Editing a nanobody against a chagasin domain protein

The target is the proteinase inhibitor I42 chagasin domain-containing protein from Methanosarcinaceae.

Target sequence, possibly one domain of the protein: MIKKPFTIQFPENPVSGFSWDIATSNGLQIMRDRFVPEDEEQTGSGGYRIWDIRVTSQGSQKITGTYRRGNQIASCFEINIDAE

Starting nanobody, numbered sequentially rather than by an antibody scheme: EVQLVESGGGLVQPGRSLTLSCAASGFTLGDYPSGWYRQAPGKQRELVAAIYGGVRMYADSVKGRFTISRDNAKNSIYLQMNSLRPEDTALYYCAAFDHDKGKMYWGQGTQVTVSS

Predicted starting complex, target first:
């Protein structure tokens, strides 16, 4: 069992109106959810959406994400986790 | 000074294998979530694989083909890439996340090209 949460990150440009919606399987808990700009000098340059996630059950877990603006979907991801 | 140095990239035919290595200096790699991201031309950088404690993570597109491992004595992580496909072509970056400082450390990247 991990004592510290693990972290994943994906690019996000909030000025575009798109953002990540994520879901996790039951054995995962989202501890923090934040945006970190890549370069504070460039308007619209974007940054990263960062999640701290804790494993609460052993075995196979999954994270899915959808990069959307309303009903418009631009990208998706799926991460498979093997937790011991 | 914190450094991550990747190696092992190259040009290979589809179906072949490569092993990427990432050696860390200036910090203990096993104390932080660490792994590989990749970026193909015209695409966003995406997670490929990561390791932290007893947890290994893989993008769905590489699960079953890629294996991440860590050697604490060498302060290094490795990515074994089997059954390579043209869509695996990308610049592969080693990365580590320092929770305490809220900072990602990145290597310079190593190019992997899968082409006949």
């Amino acid at each position: 069992m991990i004592k510290k949460p693990f972290t994943i990150q994906f690019p996000e440009n909030p000025v575009s109106g798109f953002s990540w919606d994520i879901a996790t399987s039951n054995g995962l808990q989202i501890m923090r959810d934040r945006f970190v700009p890549e370069d504070e000098e460039q308007t619209g340059s974007g940054g990263y959406r960062i999640w701290d996630i804790r494993v609460t059950s052993q075995g196979s877990q999954k994270i899915t994400g959808t990069y959307r603006r309303g009903n418009q979907i631009a990208s998706c991801f799926e991460i498979n986790i093997d937790a011991e | 000074e914190v450094q991550l140095v990747e190696s092992g990239g190259g040009l290979v035919q589809p179906g072949r294998s490569l092993t990427l290595s990432c050696a860390a200096s200036g910090f203990t790699l096993g104390d932080y979530p660490s792994g590989w991201y990749r970026q193909a031309p015209g695409k966003q950088r995406e997670l490929v694989a990561a390791i932290y404690g007893g947890v290994r993570m893989y993008a769905d597109s590489v699960k079953g083909r890629f294996t991440i491992s860590r050697d604490n004595a060498k302060n290094s992580i490795y990515l074994q890439m089997n059954s390579l496909r043209p869509e695996d072509t990308a610049l592969y970056y080693c990365a580590a996340f320092d929770h305490d400082k809220g900072k990602m450390y990145w290597g310079q990247g190593t190019q992997v090209t899968v082409s006949s």

All structures and binding changes described here are computed predictions, and none has been measured.

Mutant 1. R56G removes an arginine side chain from the binder's CDR2. The starting design has no reliable placement on the target, so the arginine's partners are unknown. Predicted affinity after R56G stands below that of the start, which remains the running best. The mutant cannot be placed either, so no contact explains the drop.

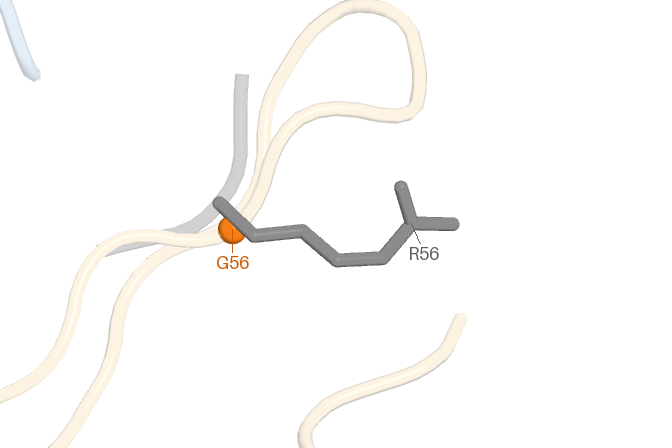
R56G, with the old binder laid onto the new pose and no target residue near enough to draw; close-ups show the old side chain gray, the new one orange and target residues blue. Each close-up shows one of several predicted models, with close polar atoms joined by dashes; a bond that most other predictions lack is treated as absent in the text.

Mutant 2. F97W/G102D enlarges an aromatic ring and adds a negative charge in CDR3, where neither old residue has known contacts. With F97W/G102D, the binder is predicted to hold the target more tightly. A defined pose emerges: W97 rests against target T7 and hydrogen-bonds to it, while D102 forms salt bridges with target R32 and R34. Tryptophan has a ring NH that phenylalanine lacks, and aspartate complements the arginines, so either edit or both may help. The pair is carried forward in the running best.

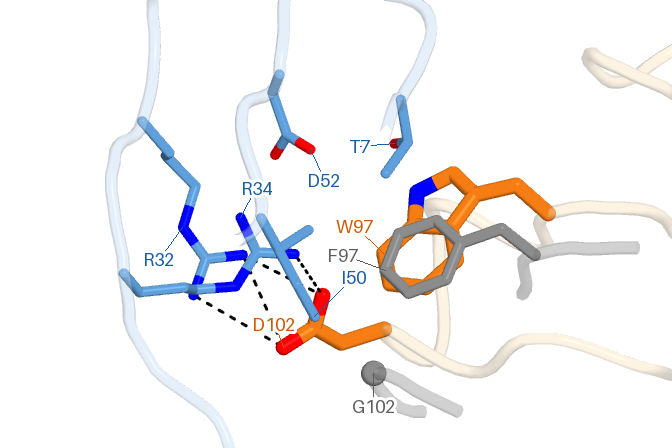
F97W/G102D, with target T7, R32, R34, I50 and D52.

Mutant 3. M57H replaces a CDR2 methionine that nestles against target F6, I79 and I81. The M57H variant's modelled engagement with the target fades sharply, and its pose becomes uncertain. These three target residues form a hydrophobic patch, which probably suits a flexible, nonpolar chain better than a rigid, polar ring.

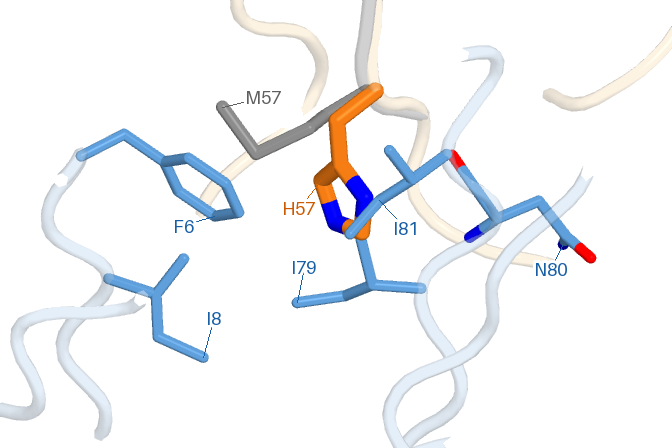
M57H laid onto the earlier pose, with target F6, I8, I79, N80 and I81.

Mutant 4. G54H adds a side chain to a CDR2 glycine whose backbone hydrogen-bonds to that of target E84. For G54H, the model expects binding to fall steeply. No dependable pose remains. Glycine takes little room and allows unusual backbone angles, and the pairing with E84 may need either property.

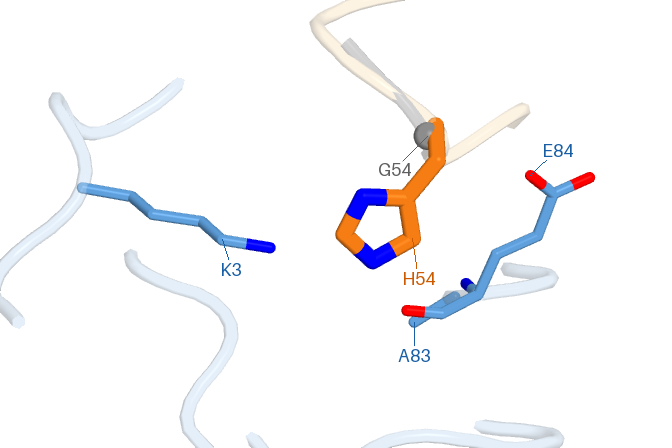
G54H laid onto the earlier pose, with target K3, A83 and E84.

Mutant 5. M57F puts an aromatic ring where the binder's methionine meets target F6, I79 and I81. Predicted affinity after M57F stands far below that of the running best, and the binder has no clear placement. Phenylalanine is nonpolar, so hydrophobicity alone seems insufficient here. Methionine's slim, bendable shape probably matters as well.

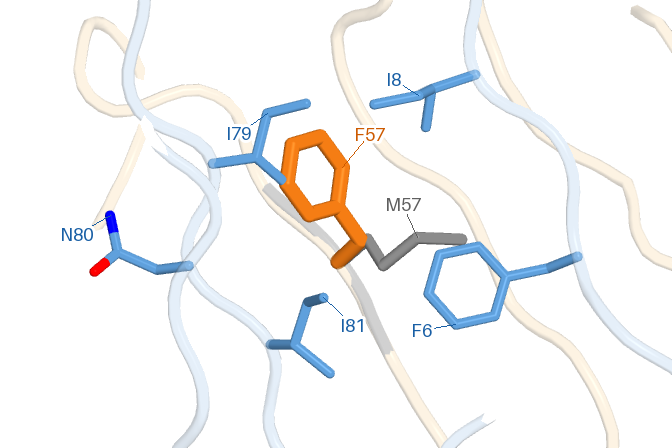
M57F laid onto the earlier pose, with target F6, I8, I79, N80 and I81.

Mutant 6. D102A removes the CDR3 carboxylate that pairs with target R32 and R34. With D102A, the binder is predicted to bind far less tightly. Its pose is unresolved even though W97 is still present, suggesting that the aspartate contributes in its own right, probably through its charge.

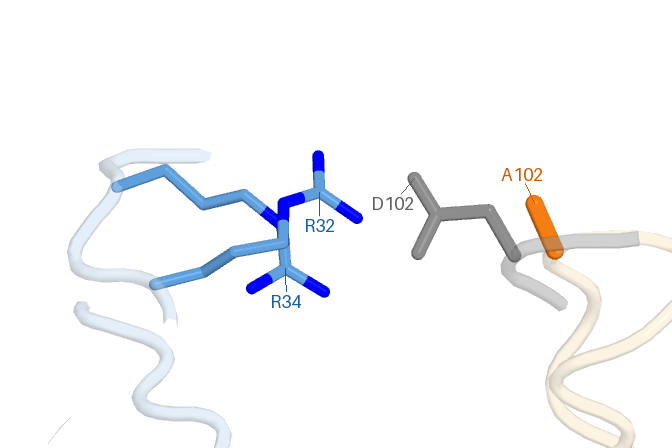
D102A laid onto the earlier pose, with target R32 and R34.

Mutant 7. D100Y replaces another CDR3 aspartate, this one in a salt bridge with target K4. The D100Y variant's computed engagement remains about steady, and the edit is not kept. The tyrosine only grazes K4. This salt bridge seems dispensable, perhaps because water competes well for both charges.

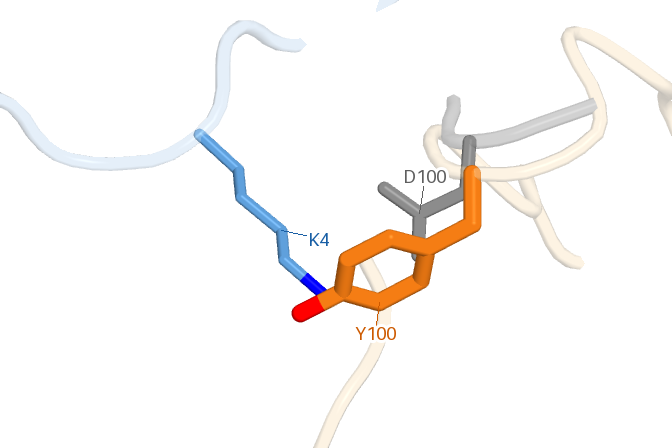
D100Y, with target K4.

Mutant 8. V55L lengthens a CDR2 valine that lies against the target's own V55 and A83. For V55L, the model expects binding to fall. The binder's position becomes doubtful. Leucine is also hydrophobic, but it branches farther from the backbone, which may put its bulk where this site has little room.

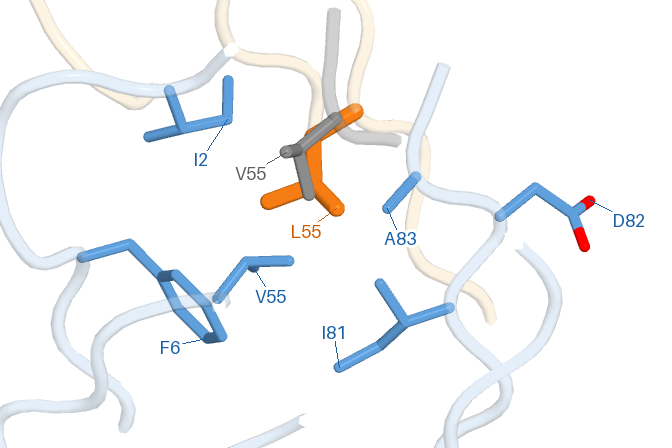
Binder V55L, with target residues including F6, V55, I81 and A83.

Mutant 9. D102Y puts a neutral aromatic residue in place of the aspartate bridging target R32 and R34. Predicted affinity after D102Y stands below that of the running best, with no trustworthy pose. The loss is milder than with alanine. A ring might offer arginine some contact, though apparently too little to replace a negative charge.

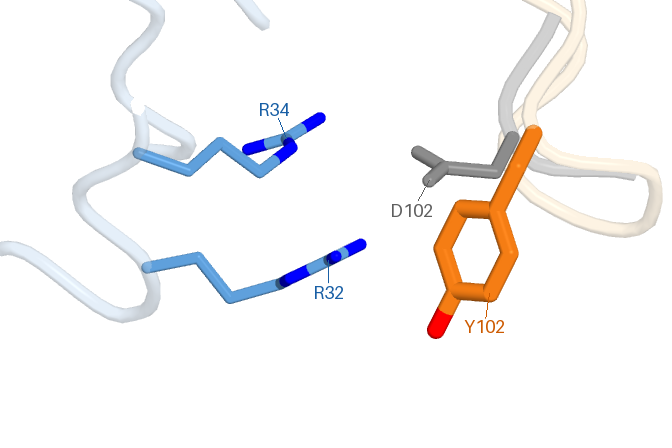
D102Y laid onto the earlier pose, with target R32 and R34.

Mutant 10. V55I adds one carbon to the binder valine that touches target V55 and A83. With V55I, the binder is expected to bind about as tightly, so the running best keeps valine. Isoleucine retains the contact with target V55 but not A83. Like valine, it branches right next to the backbone, which may explain why it is tolerated better than leucine.

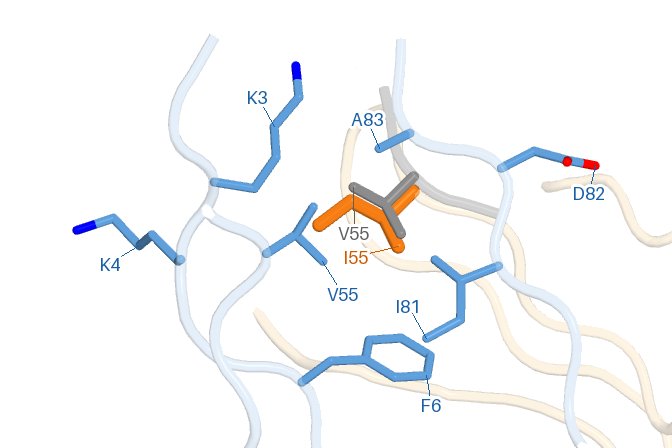
Binder V55I, with target residues including F6, V55, I81 and A83.

Mutant 11. R56N shortens the CDR2 arginine, which in the running best forms a backbone-to-backbone hydrogen bond with target D82 and a salt bridge with target E84. The R56N variant's predicted engagement fades greatly, and it has no settled pose. Asparagine could in principle make the same backbone bond, so the loss more likely reflects arginine's charge, reach or greater ease in an extended strand.

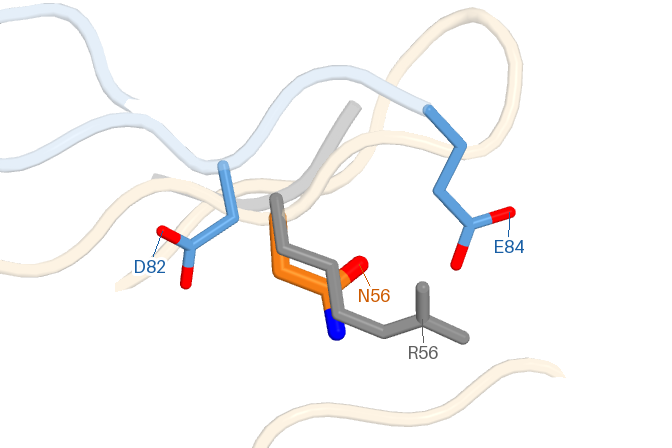
R56N laid onto the earlier pose, with target D82 and E84.

Mutant 12. H99K exchanges a CDR3 histidine that leans on P5 in a target loop. For H99K, the model expects binding to fall, and it cannot place the binder reliably. A flat ring may cover proline better than lysine does, and a positive charge could be unwelcome near target K4.

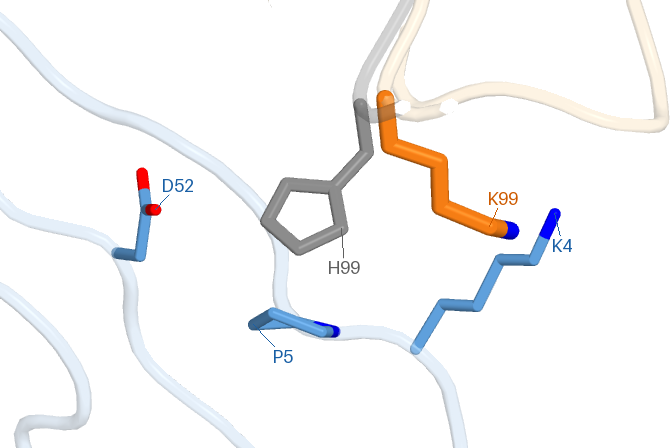
H99K laid onto the earlier pose, with target K4, P5 and D52.

Mutant 13. V55W/M57F enlarges two CDR2 residues: the valine touching target V55 and A83, and the methionine touching target F6, I79 and I81. Computed affinity after V55W/M57F stands far below that of the running best. No clear pose survives, possibly because of crowding. M57F alone already causes a large predicted loss, so the tryptophan's share is unknown.

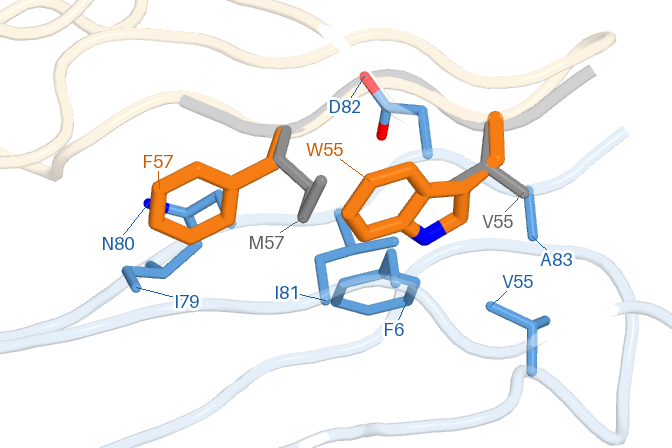
Binder V55W/M57F laid onto the earlier pose, with target residues including F6, V55, I79, I81 and A83.

Mutant 14. G54A adds just a methyl group to the glycine paired with the backbone of target E84. With G54A, the binder is predicted to bind much less tightly, and its placement is uncertain. That so small an addition costs so much suggests a very close fit or a backbone shape that favors glycine.

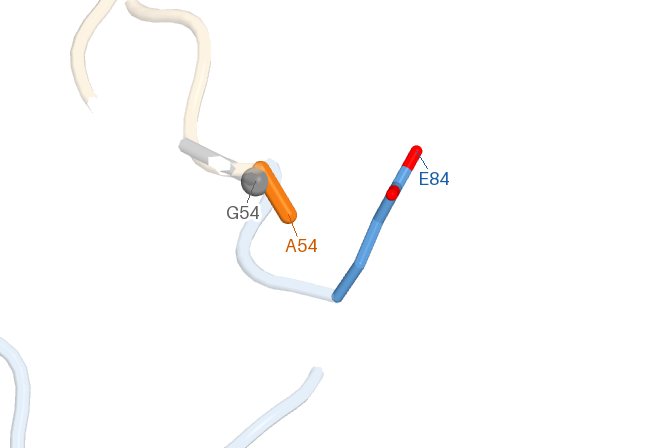
G54A laid onto the earlier pose, with target E84.

Mutant 15. R56T puts a short, branched residue in place of the arginine that contacts target D82 and E84. The R56T variant's modelled engagement fades steeply, leaving no reliable pose. Threonine generally suits strands, so backbone preference alone is an unlikely explanation. A long, positive side chain seems better matched to this acidic stretch.

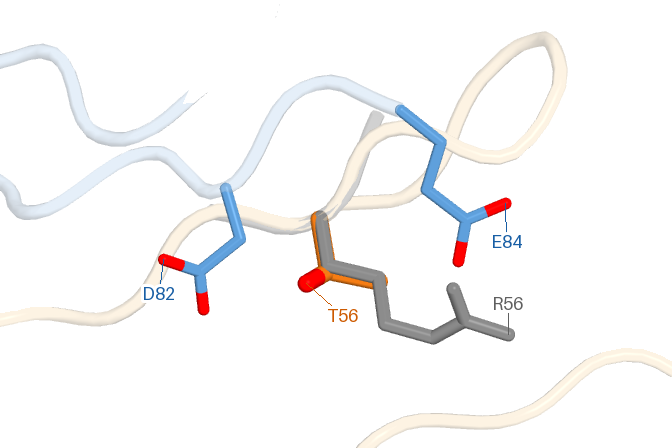
R56T laid onto the earlier pose, with target D82 and E84.

Mutant 16. G54R brings a positive charge to the CDR2 position whose backbone bonds to target E84. For G54R, the model expects binding to fall sharply. The pose is again undefined, and any attraction to the glutamate does not compensate. Histidine, alanine and arginine fare alike, which points to a need for glycine itself.

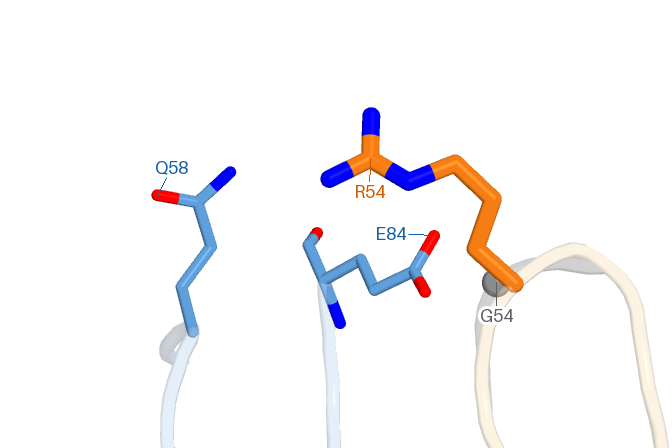
G54R laid onto the earlier pose, with target Q58 and E84.

Mutant 17. Y58T shrinks a CDR2 tyrosine whose backbone hydrogen-bonds to that of target N80. Predicted affinity after Y58T stands above that of the running best, and the edit is carried forward. T58 keeps the same bond. Elsewhere, binder D31 gains a backbone hydrogen bond to target K4, and binder A50 meets target F6. The local contact does not explain the gain, though threonine may steady the strand and let the binder settle differently.

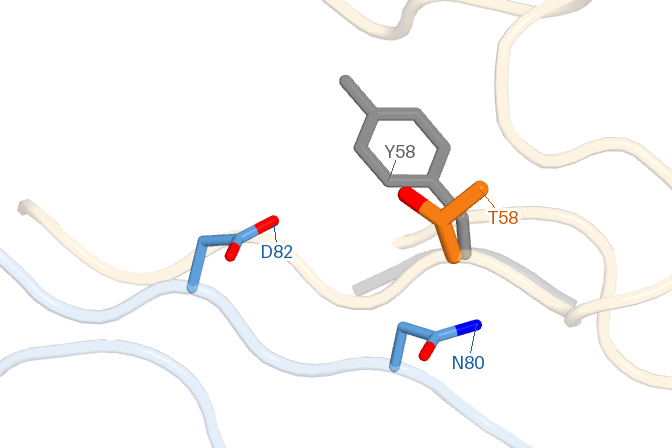
Y58T, with target N80 and D82.

Mutant 18. P33Q replaces a CDR1 proline that rests on target F6. With P33Q, the binder is predicted to bind far more tightly, and this mutant becomes the running best. Q33 still touches F6, and it also lies against target T7 and hydrogen-bonds to its backbone. Binder Y52 gains contact with target P5, while the recent D31 and A50 contacts disappear, as does that between binder V55 and target A83. Glutamine probably helps by combining nonpolar contact along its stem with an amide that reaches the target strand.

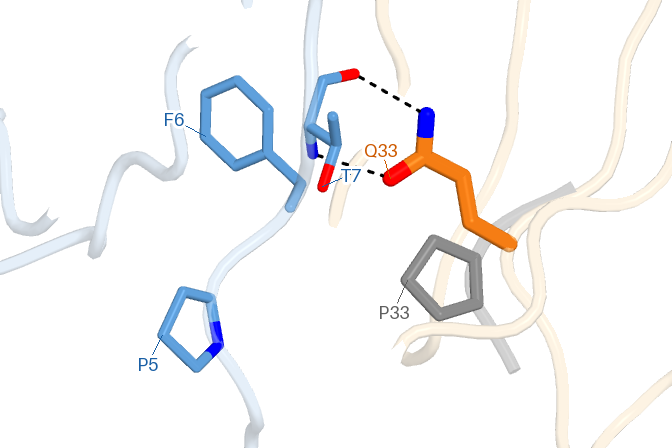
P33Q, with target P5, F6 and T7.

Mutant 19. Q33T/D102Y changes both the glutamine on target F6 and T7 and the aspartate, whose salt bridge is now with target R34 alone. The Q33T/D102Y variant's predicted engagement fades greatly. T33 keeps the contacts with T7 but loses F6, Y102 lies against target R32 and R34 without a salt bridge, and binder Y37 newly touches target Q9. D102Y was unfavorable alone in an earlier design, so the lost charge probably contributes, but the effect of Q33T cannot be separated.

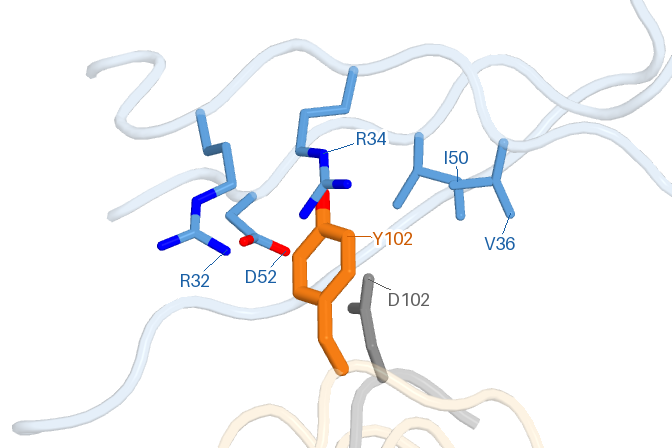
D102Y, with target R32, R34, V36, I50 and D52.

The best design overall is mutant 18, which carries P33Q/Y58T/F97W/G102D and is predicted to bind far better than the start, with a confidently modelled interface.

Final sequence: EVQLVESGGGLVQPGRSLTLSCAASGFTLGDYQSGWYRQAPGKQRELVAAIYGGVRMTADSVKGRFTISRDNAKNSIYLQMNSLRPEDTALYYCAAWDHDKDKMYWGQGTQVTVSS

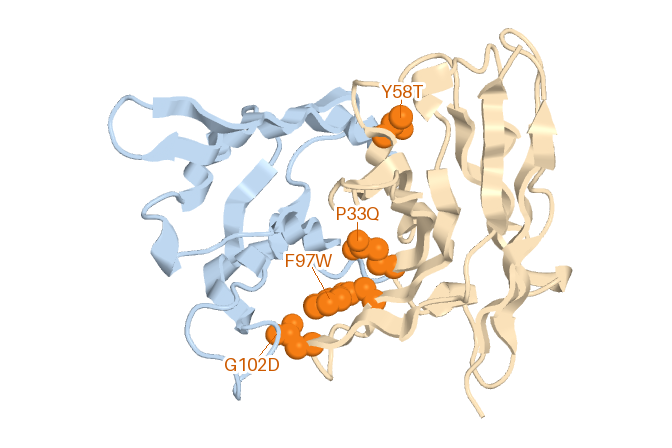
The whole final complex, with the target pale blue, the binder pale orange and side chains that differ from the start as orange spheres.

The predictions favor a binder that runs alongside the target's last strand, with binder G54, R56, T58 and framework D60 making backbone hydrogen bonds to target E84, D82, N80 and E78, respectively. Side chains still matter along this stretch: the binder does best with glycine at 54, arginine at 56 and threonine rather than tyrosine at 58. The arginine's salt bridge is absent from the final model, so the reason for that preference is uncertain. Between these positions, the target's hydrophobic surface suits valine or isoleucine at binder position 55 and a flexible methionine at 57.

Around target P5, F6 and T7, the predictions favor binder residues that both pack and hydrogen-bond: Q33, H99 and W97, although W97 is never tested alone. They also favor aspartate at binder position 102, facing target R34, whereas the charge at 100 seems optional. In the binder, they argue against a side chain at 54, leucine at 55, short neutral residues at 56, rings at 57, lysine at 99 and loss of the negative charge at 102.